# Mutating a nanobody against Fusobacterium YoeB

The target was YoeB, a putative mRNA interferase from Fusobacterium. The site lay near the start of the sequence shown, along a short strand, the helical segments that follow it and the adjoining loops.

Target sequence: MDNYKWNPDGWREYLNWVAQNKINIVEKIINLIEDILKNGALKGIGKPERLKHTKNKILYSRRIDQYNRLIYGIEAETNKPYFISCIGHYKNLKEILKRVEDIELK

Starting nanobody (VHH, 125 residues): QVQLVESGGGSVQAGGSLRLSCVASGDINDDYAMGWFRQAPGKEREGVAALALSDGEAYYADSVKGRFTVSLDNAKNTVYLQMNSLKPEDTALYYCAALSRYGGSGSYERFIQYWGQGTQVTVSA

Backbone model:
């Protein structure tokens, strides 16, 4: 049973953190994912917030560290977390929206 | 379930080459990445290289870039790690690992879902 999934581009960002041995970042991402699964999109660790100006997409953010954020939504079809990006915190919102243009979020 | 079997470890002099293999079996598919980790005595396990099975995109630790190459043979469900210009500090137990971009209910480490048993690489000066 799948508890969550990664957008392919976000997945590649995560794999790069793993390959580069950025263990503190990887552990933080895992802790954030576990907390999202337990507490939902807007409650818990990492200063969860809903992103503004996302057109018709409901997107959330949690803090990984000073420079990096975990961007995610909840997939409407499965009611499961969908992880979109895990690098940077000034990432172009246009790029994030493109990653989910074909995914219904709620 | 996914099972991972490594091979190709051995002893080599500094400057030499080895090629490790990892054969994946079971429910492996394009939603997985496969990678290589290593652990030297007294040190924590560290990432070496990873490869997304969907498109073969590879990722490397800075310490091995330019010396190691990870590649995929889809026909054999096998990932290779070609290790060139080996140094004594590359001596370690090398593990094949797999992780899915989907979360699952199986047993796994905090950030790796499946591990092989490891194959020893020893590089003498």
């Amino acid at each position: 049973m799948d508890n969550y999934k990664w957008n392919p581009d976000g997945w590649r960002e995560y794999l790069n953190w793993v390959a580069q041995n950025k263990i503190n970042i990887v552990e933080k991402i895992i802790n954030l994912i576990e907390d999202i699964l337990k507490n939902g999109a807007l409650k818990g660790i990492g200063k969860p917030e809903r992103l503004k100006h996302t057109k018709n997409k409901i997107l959330y953010s949690r803090r990984i560290d000073q420079y990096n954020r975990l961007i995610y939504g909840i997939e409407a079809e499965t009611n499961k977390p969908y992880f979109i990006s895990c690098i940077g915190h000034y990432k172009n919102l246009k790029e994030i929206l493109k990653r989910v243009e074909d995914i219904e979020l709620k | 379930q996914v099972q991972l079997v490594e091979s190709g470890g051995g002893s080599v002099q500094a400057g030499g080459s080895l090629r490790l293999s990892c054969v994946a079996s079971g429910d492996i598919n394009d939603d997985y990445a496969m990678g290589w980790f290593r652990q030297a005595p007294g040190k924590e396990r560290e990432g070496v290289a990873a490869l997304a099975l969907s498109d073969g995109e590879a990722y490397y630790a800075d310490s091995v870039k330019g010396r190691f190459t990870v590649s995929l043979d889809n026909a054999k469900n096998t990932v290779y790690l070609q290790m060139n210009s080996l140094k004594p500090e590359d001596t370690a137990l090398y593990y094949c690992a797999a992780l899915s971009r989907y979360g699952g209910s199986g047993s796994y480490e905090r950030f790796i879902q499946y591990w092989g048993q490891g194959t020893q690489v020893t590089v003498s000066a």

All structures and changes in binding described here were computed, not measured. Residues are numbered sequentially along each chain, not by an antibody scheme.

In the starting model, the binder's third complementarity-determining region (CDR3) paired with the target strand through backbone hydrogen bonds from Arg101 and Gly103. Binder Ala33 and Leu99 rested against target Trp11 and Leu15, while CDR2 and the framework met nearby helix and loop residues. A script chose the mutations, and each mutant was built from, and compared with, the best design so far.

## Ser100 to Ile

When Ser100 in CDR3 became Ile, the predicted complex was weaker, and Ser was kept. Both side chains only grazed target Trp11, so the added hydrophobic bulk found little to cover. Meanwhile, binder Leu99 lost its packing against target Leu15, and binder Arg101 against target Pro8, suggesting that the branched side chain disturbed its neighbours.

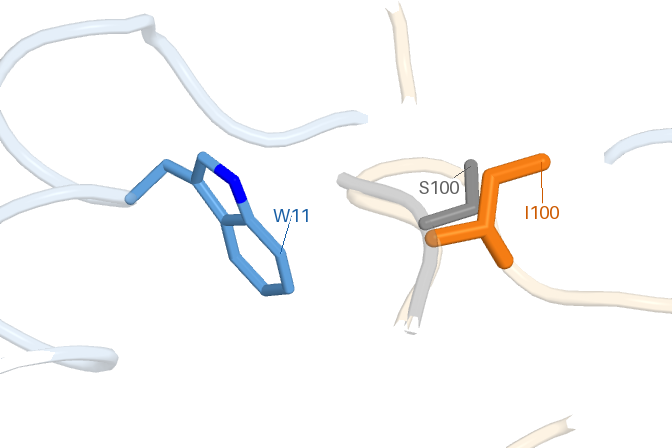
Ser100 to Ile beside target Trp11, with the old side chain gray, the new one orange and the target residue blue. These views use one predicted model apiece and draw its polar contacts as dashes; the description keeps to bonds found in a majority of the models.

## Ser100 to Gln

Modelling Ser100 to Gln suggested poorer binding, so Ser stayed. Gln is polar like Ser but longer. It could not be placed with confidence, leaving no reliable contacts to explain the result.

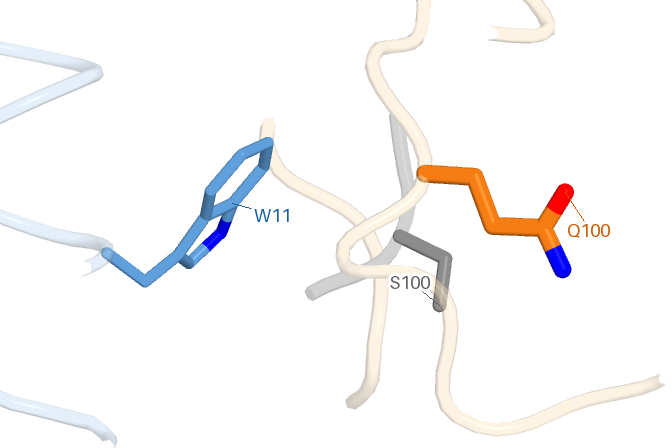
Ser100 to Gln, shown with target Trp11.

## Ser100 to Ile and Gly104 to Leu

The mutant combining Ser100 to Ile with Gly104 to Leu had lower predicted affinity and was dropped. In CDR3, Gly104 had brushed target Asn3, and Leu merely brushed Met1 and Asp2 instead. Binder Leu99 and Arg101 lost the same contacts as with Ile100 alone, so Leu104 offered no rescue, although its own effect was not isolated.

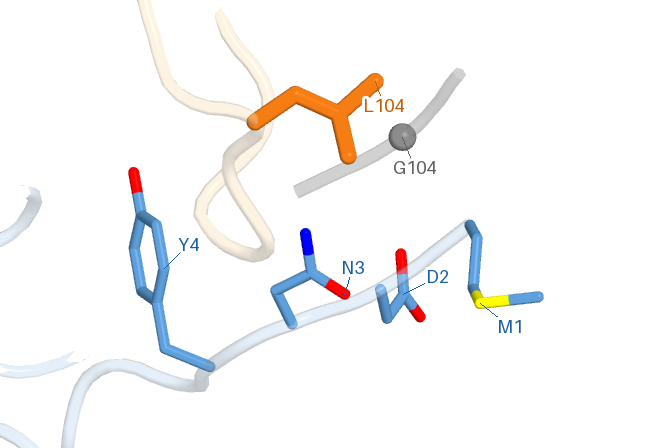
Gly104 to Leu near target Met1 through Tyr4, with the old binder overlaid on the new pose.

## Arg110 to Thr

With Arg110 in CDR3 changed to Thr, the modelled complex was about as tight, and Arg was retained. Arg had lain against target Ile30 and hydrogen-bonded to Asn31, whereas the short Thr scarcely reached Ile30. Binder Arg101 also lost its contact with target Pro8. These interactions apparently added little net benefit.

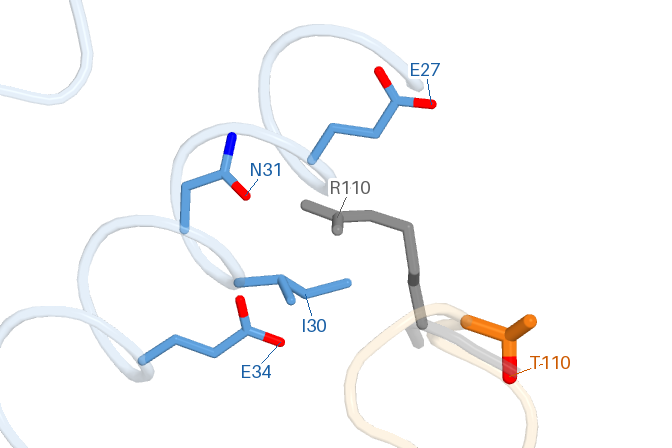
Arg110 to Thr, shown with target Glu27, Ile30, Asn31 and Glu34.

## Tyr59 to Leu

The calculation for Tyr59 to Leu in CDR2 suggested better binding, making this the best design so far. Tyr had contacted target Arg12, Leu15 and Asn16, and Leu kept the latter two. Binder Leu99 also switched from target Leu15 to Tyr14. A smaller aliphatic side chain may have fitted this helical surface more comfortably than a rigid ring.

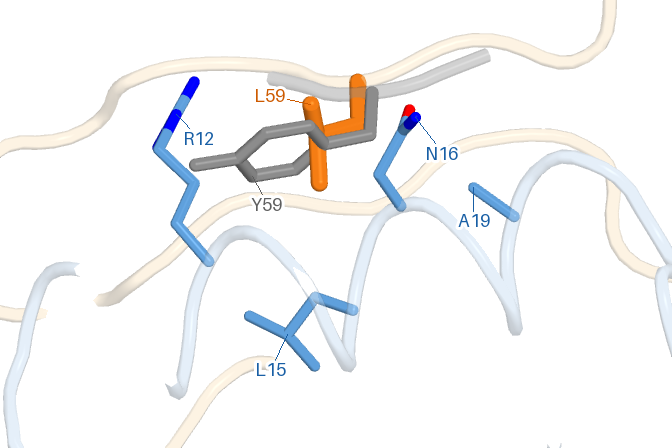
Tyr59 to Leu, shown with target Arg12, Leu15, Asn16 and Ala19.

## Phe111 to Tyr

The Phe111 to Tyr mutant roughly matched the best design so far in predicted affinity and was not adopted. This CDR3 ring stayed against target Val18 and Val26 and exchanged Ile23 for Ile30, while binder Arg110 gained a salt bridge to target Glu34. The hydrophobic patch seemed to accept either aromatic ring.

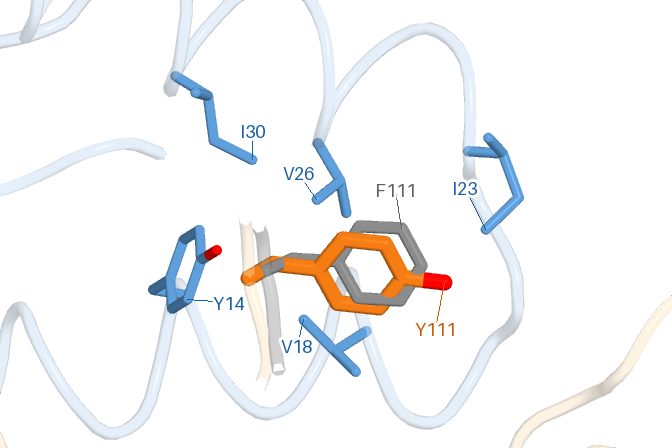
Phe111 to Tyr among target Tyr14, Val18, Ile23, Val26 and Ile30.

## Ala52 to Pro and Tyr102 to Arg

When Ala52 to Pro and Tyr102 to Arg were introduced together, the predicted complex was tighter, and both were carried forward. In CDR2, Ala52 had made no consistent contact, whereas Pro reached target Leu15. In CDR3, Arg102 preserved the packing against target Asp2 and Lys5 and added a salt bridge to Asp2, though it brought its positive charge near that of Lys5.

Elsewhere, binder Glu57 and Asp62 gained backbone hydrogen bonds to target Arg12 and Gln20, respectively. Binder Arg101 settled against target Trp6, and binder Leu99 left target Tyr14. Both nonpolar packing and charge pairing could have helped, but neither mutation could be credited alone.

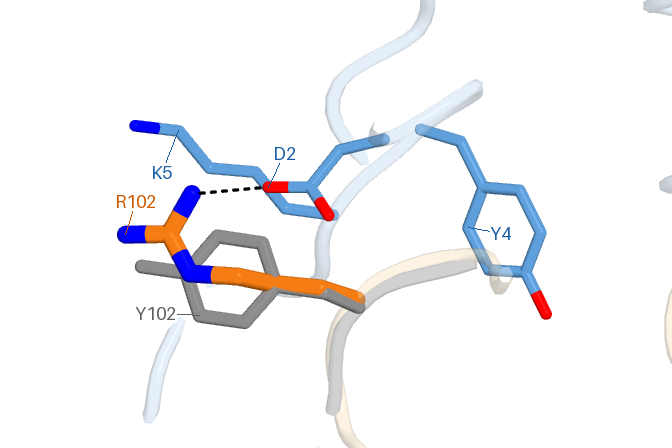
Tyr102 to Arg, shown with target Asp2, Tyr4 and Lys5.

## Leu59 to Tyr and Arg102 to Gly

Modelling Leu59 to Tyr with Arg102 to Gly suggested far poorer binding, and neither was kept. The binder shifted on the target. Tyr59 held none of Leu's contacts with target Arg12, Leu15 and Asn16, and Gly102 gave up target Asp2 and Lys5 for a faint touch on Tyr4. Binder Glu57 and Asp62 lost their bonds to target Arg12 and Gln20. Two anchoring points may have loosened at once, but their shares could not be separated.

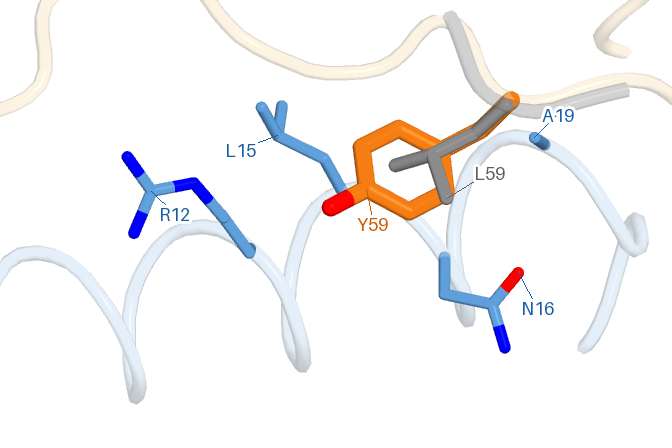
Leu59 to Tyr, shown with target Arg12, Leu15, Asn16 and Ala19.

## Arg102 to Lys

The Arg102 to Lys mutant had about the same computed affinity, so Arg remained. Lys still lay against target Asp2 and Lys5, but lacked both the salt bridge and the close approach of like charges. The lost attraction and the relieved repulsion may have cancelled, or packing by a long side chain may have mattered more than either.

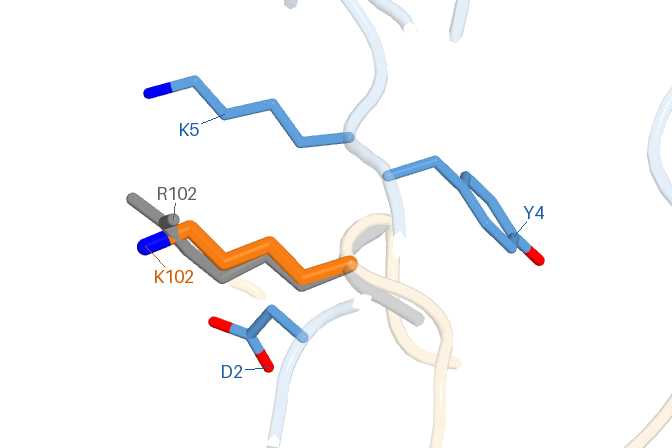
Arg102 to Lys beside target Asp2, Tyr4 and Lys5.

## Arg101 to Thr

When Arg101 became Thr, the predicted complex was much weaker, and the mutation was discarded. Arg had made hydrogen bonds to the backbone of target Trp6 and lain against Trp6 and Trp11; Thr kept only the Trp11 contact. Binder Gly103 also lost its backbone bond to target Tyr4. New contacts from binder Tyr108 and Phe111 to target Ile23 and Tyr14 apparently could not make up for the frayed strand pairing.

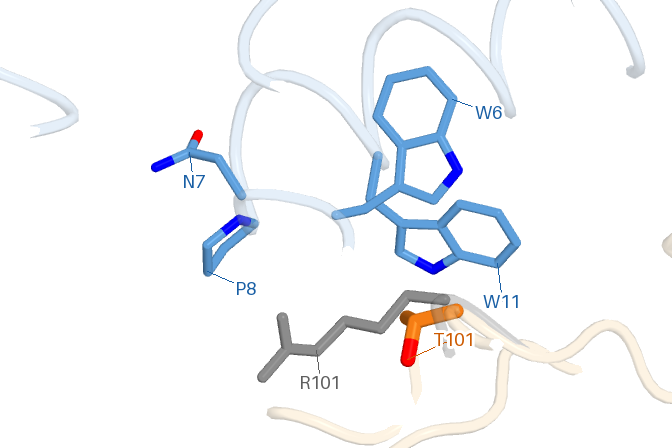
Arg101 to Thr, shown with target Trp6, Asn7, Pro8 and Trp11.

## Arg101 to Trp

The calculation for Arg101 to Trp pointed to poorer binding, and Arg again stayed. Trp contacted target Lys5, Trp6 and Trp11 and made a backbone hydrogen bond to Tyr4, but the bonds to Trp6 disappeared. Binder Phe111 gained aromatic contacts, while binder Ala33 and Arg102 lost packing against target Trp11 and Lys5. Bulk seemed an incomplete substitute for Arg's hydrogen bonding.

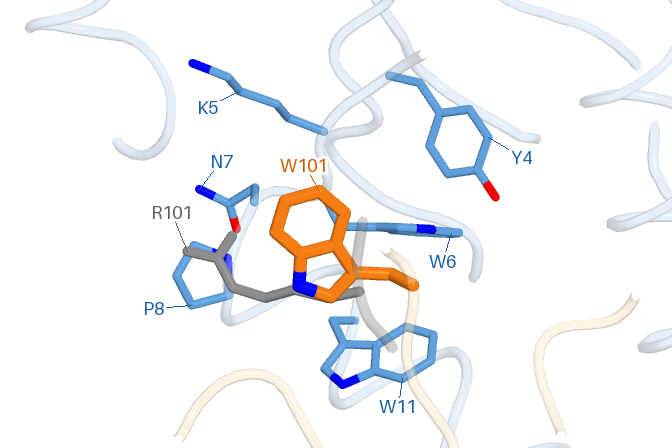
Arg101 to Trp, shown with target Tyr4 through Pro8 and Trp11.

## Arg110 to Thr alongside Pro52, Leu59 and Arg102

In this newer background, Arg110 to Thr again left predicted affinity about level and was not adopted. Arg now had a salt bridge to target Glu34 besides its contacts with Ile30 and Asn31, and Thr maintained none of them. Exposed polar interactions compete with water, which may explain why losing them cost so little.

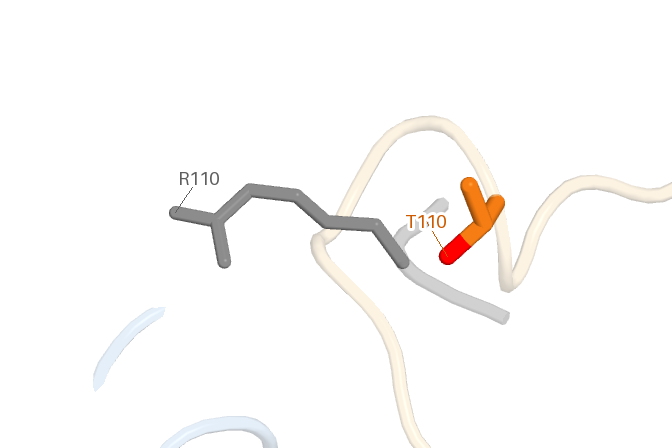
Arg110 to Thr, with the old binder overlaid on the new pose and no target residue near enough to draw.

## Arg102 to Pro

With Arg102 changed to Pro, the modelled complex was far weaker, and Arg was kept. The binder moved, and Pro lay against target Tyr14 and Ile30 instead of Asp2 and Lys5. Neighbouring binder Arg101 lost its hydrogen bonds to target Trp6. Proline restricts the backbone and lacks an amide hydrogen, so it probably suited this strand-pairing segment poorly.

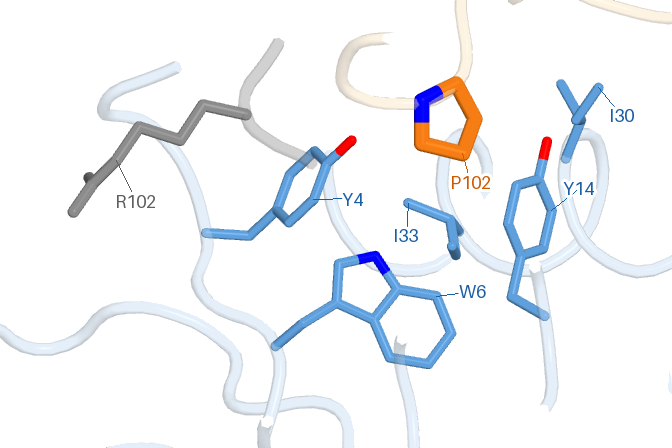
Arg102 to Pro near target Tyr4, Trp6, Tyr14, Ile30 and Ile33, with the old binder overlaid on the new pose.

## Glu109 to Thr

Modelling Glu109 to Thr in CDR3 suggested better binding, and this became the best design so far. Glu had only skimmed target Tyr4, and Thr only skimmed target Glu34, so the contacts did not explain the gain. One possibility was that removing a negative charge eased the approach to the target's acidic Glu27 and Glu34.

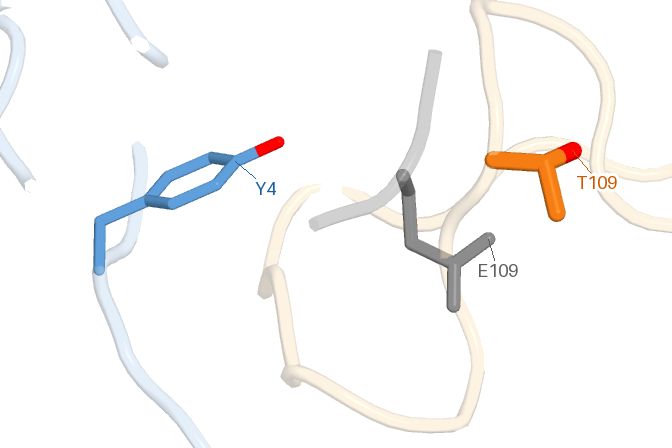
Glu109 to Thr, shown with target Tyr4.

## Leu99 to Phe

The Leu99 to Phe mutant had lower predicted affinity and was set aside. Phe kept this CDR3 position's contact with target Trp11 and added one with Leu15, so lost packing did not account for the decline. The larger, stiffer ring may have crowded the interface.

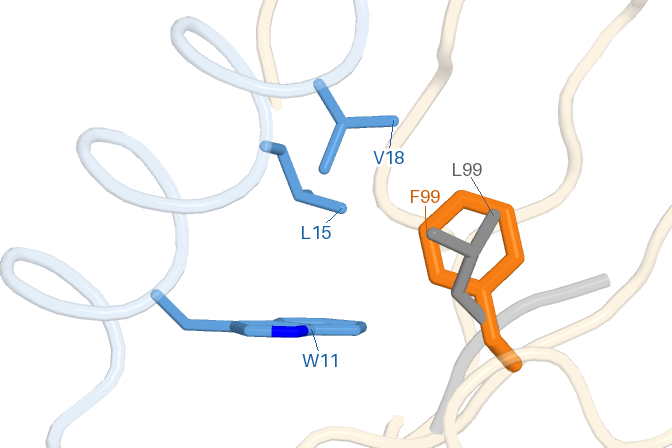
Leu99 to Phe beside target Trp11, Leu15 and Val18.

## Gly103 to Ala

When Gly103 became Ala, the predicted complex was weaker, so Gly stayed. Gly had formed backbone hydrogen bonds with target Asn3 and Tyr4. Ala kept the first but merely rested against Tyr4. Even a methyl group may have hindered the backbone geometry needed for full pairing.

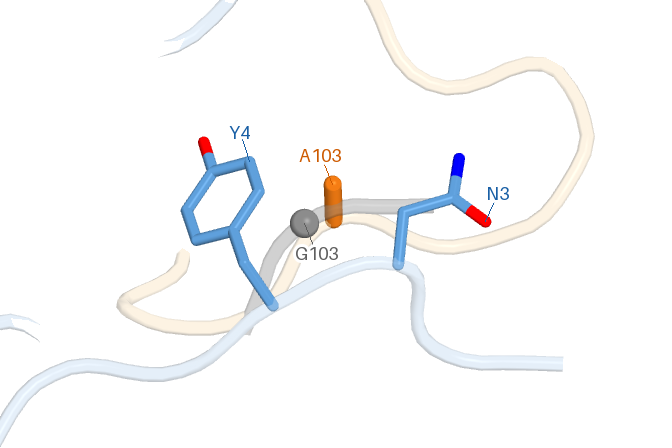
Gly103 to Ala, shown with target Asn3 and Tyr4.

## Gly104 to Ser and Phe111 to Tyr

The calculation for Gly104 to Ser with Phe111 to Tyr suggested essentially unchanged binding, and neither was carried forward. Where Gly had grazed target Met1 and Asn3, Ser hydrogen-bonded to the Met1 backbone. Tyr111 retained target Val26 and Ile30 but lost Val18. Since Tyr111 alone had earlier been neutral, the new bond probably added little.

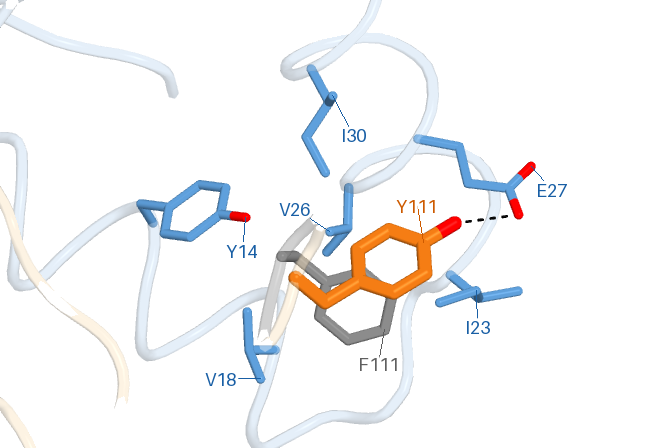
Phe111 to Tyr among target Tyr14, Val18, Ile23, Val26, Glu27 and Ile30.

## Gly104 to Lys

The Gly104 to Lys mutant roughly equalled the best design so far in predicted affinity, and Gly remained. Like Gly, Lys made only glancing contact with target Met1 and Asn3, suggesting a position at the rim of the interface. Binder Arg110 lost its salt bridge to target Glu34, again without evident cost.

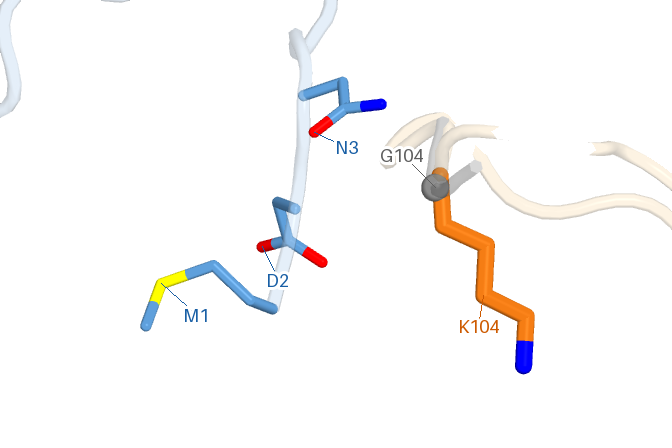
Gly104 to Lys, shown with target Met1, Asp2 and Asn3.

## The final design

The best design overall carried Ala52 to Pro, Tyr59 to Leu, Tyr102 to Arg and Glu109 to Thr. It was predicted to bind far better than the starting nanobody, and its interface was modelled with confidence.

Final sequence: QVQLVESGGGSVQAGGSLRLSCVASGDINDDYAMGWFRQAPGKEREGVAALPLSDGEALYADSVKGRFTVSLDNAKNTVYLQMNSLKPEDTALYYCAALSRRGGSGSYTRFIQYWGQGTQVTVSA

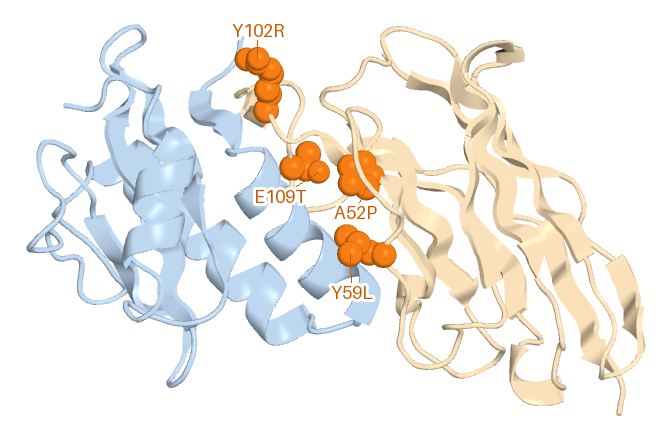
The whole final complex, with the target pale blue, the binder pale orange and the side chains that differ from the start as orange spheres.

## What this target wants from a binder

Above all, the predictions favoured intact pairing between CDR3 and the target strand from Asn3 to Trp6. On the binder, that meant Arg at 101, a long side chain such as Arg or Lys at 102, and Gly at 103. Thr or Trp at 101, Pro at 102 and Ala at 103 each cost backbone hydrogen bonds and weakened predicted binding.

Around target Trp11 and Leu15, the predictions favoured moderately sized nonpolar side chains over aromatic ones: Leu at binder positions 59 and 99. Pro52 joined this patch, although its benefit was seen only together with Arg102. Binder position 100 fared better with the small Ser than with Ile or Gln, while either Phe or Tyr at 111 served to cover the hydrophobic patch around target Val26.

At the rim, the predictions preferred Thr to Glu at binder position 109, and tolerated Lys at 104 and Thr at 110. They gave little reason to chase extra polar contacts there, and good reason to avoid trading the strand's hydrogen bonds for additional packing.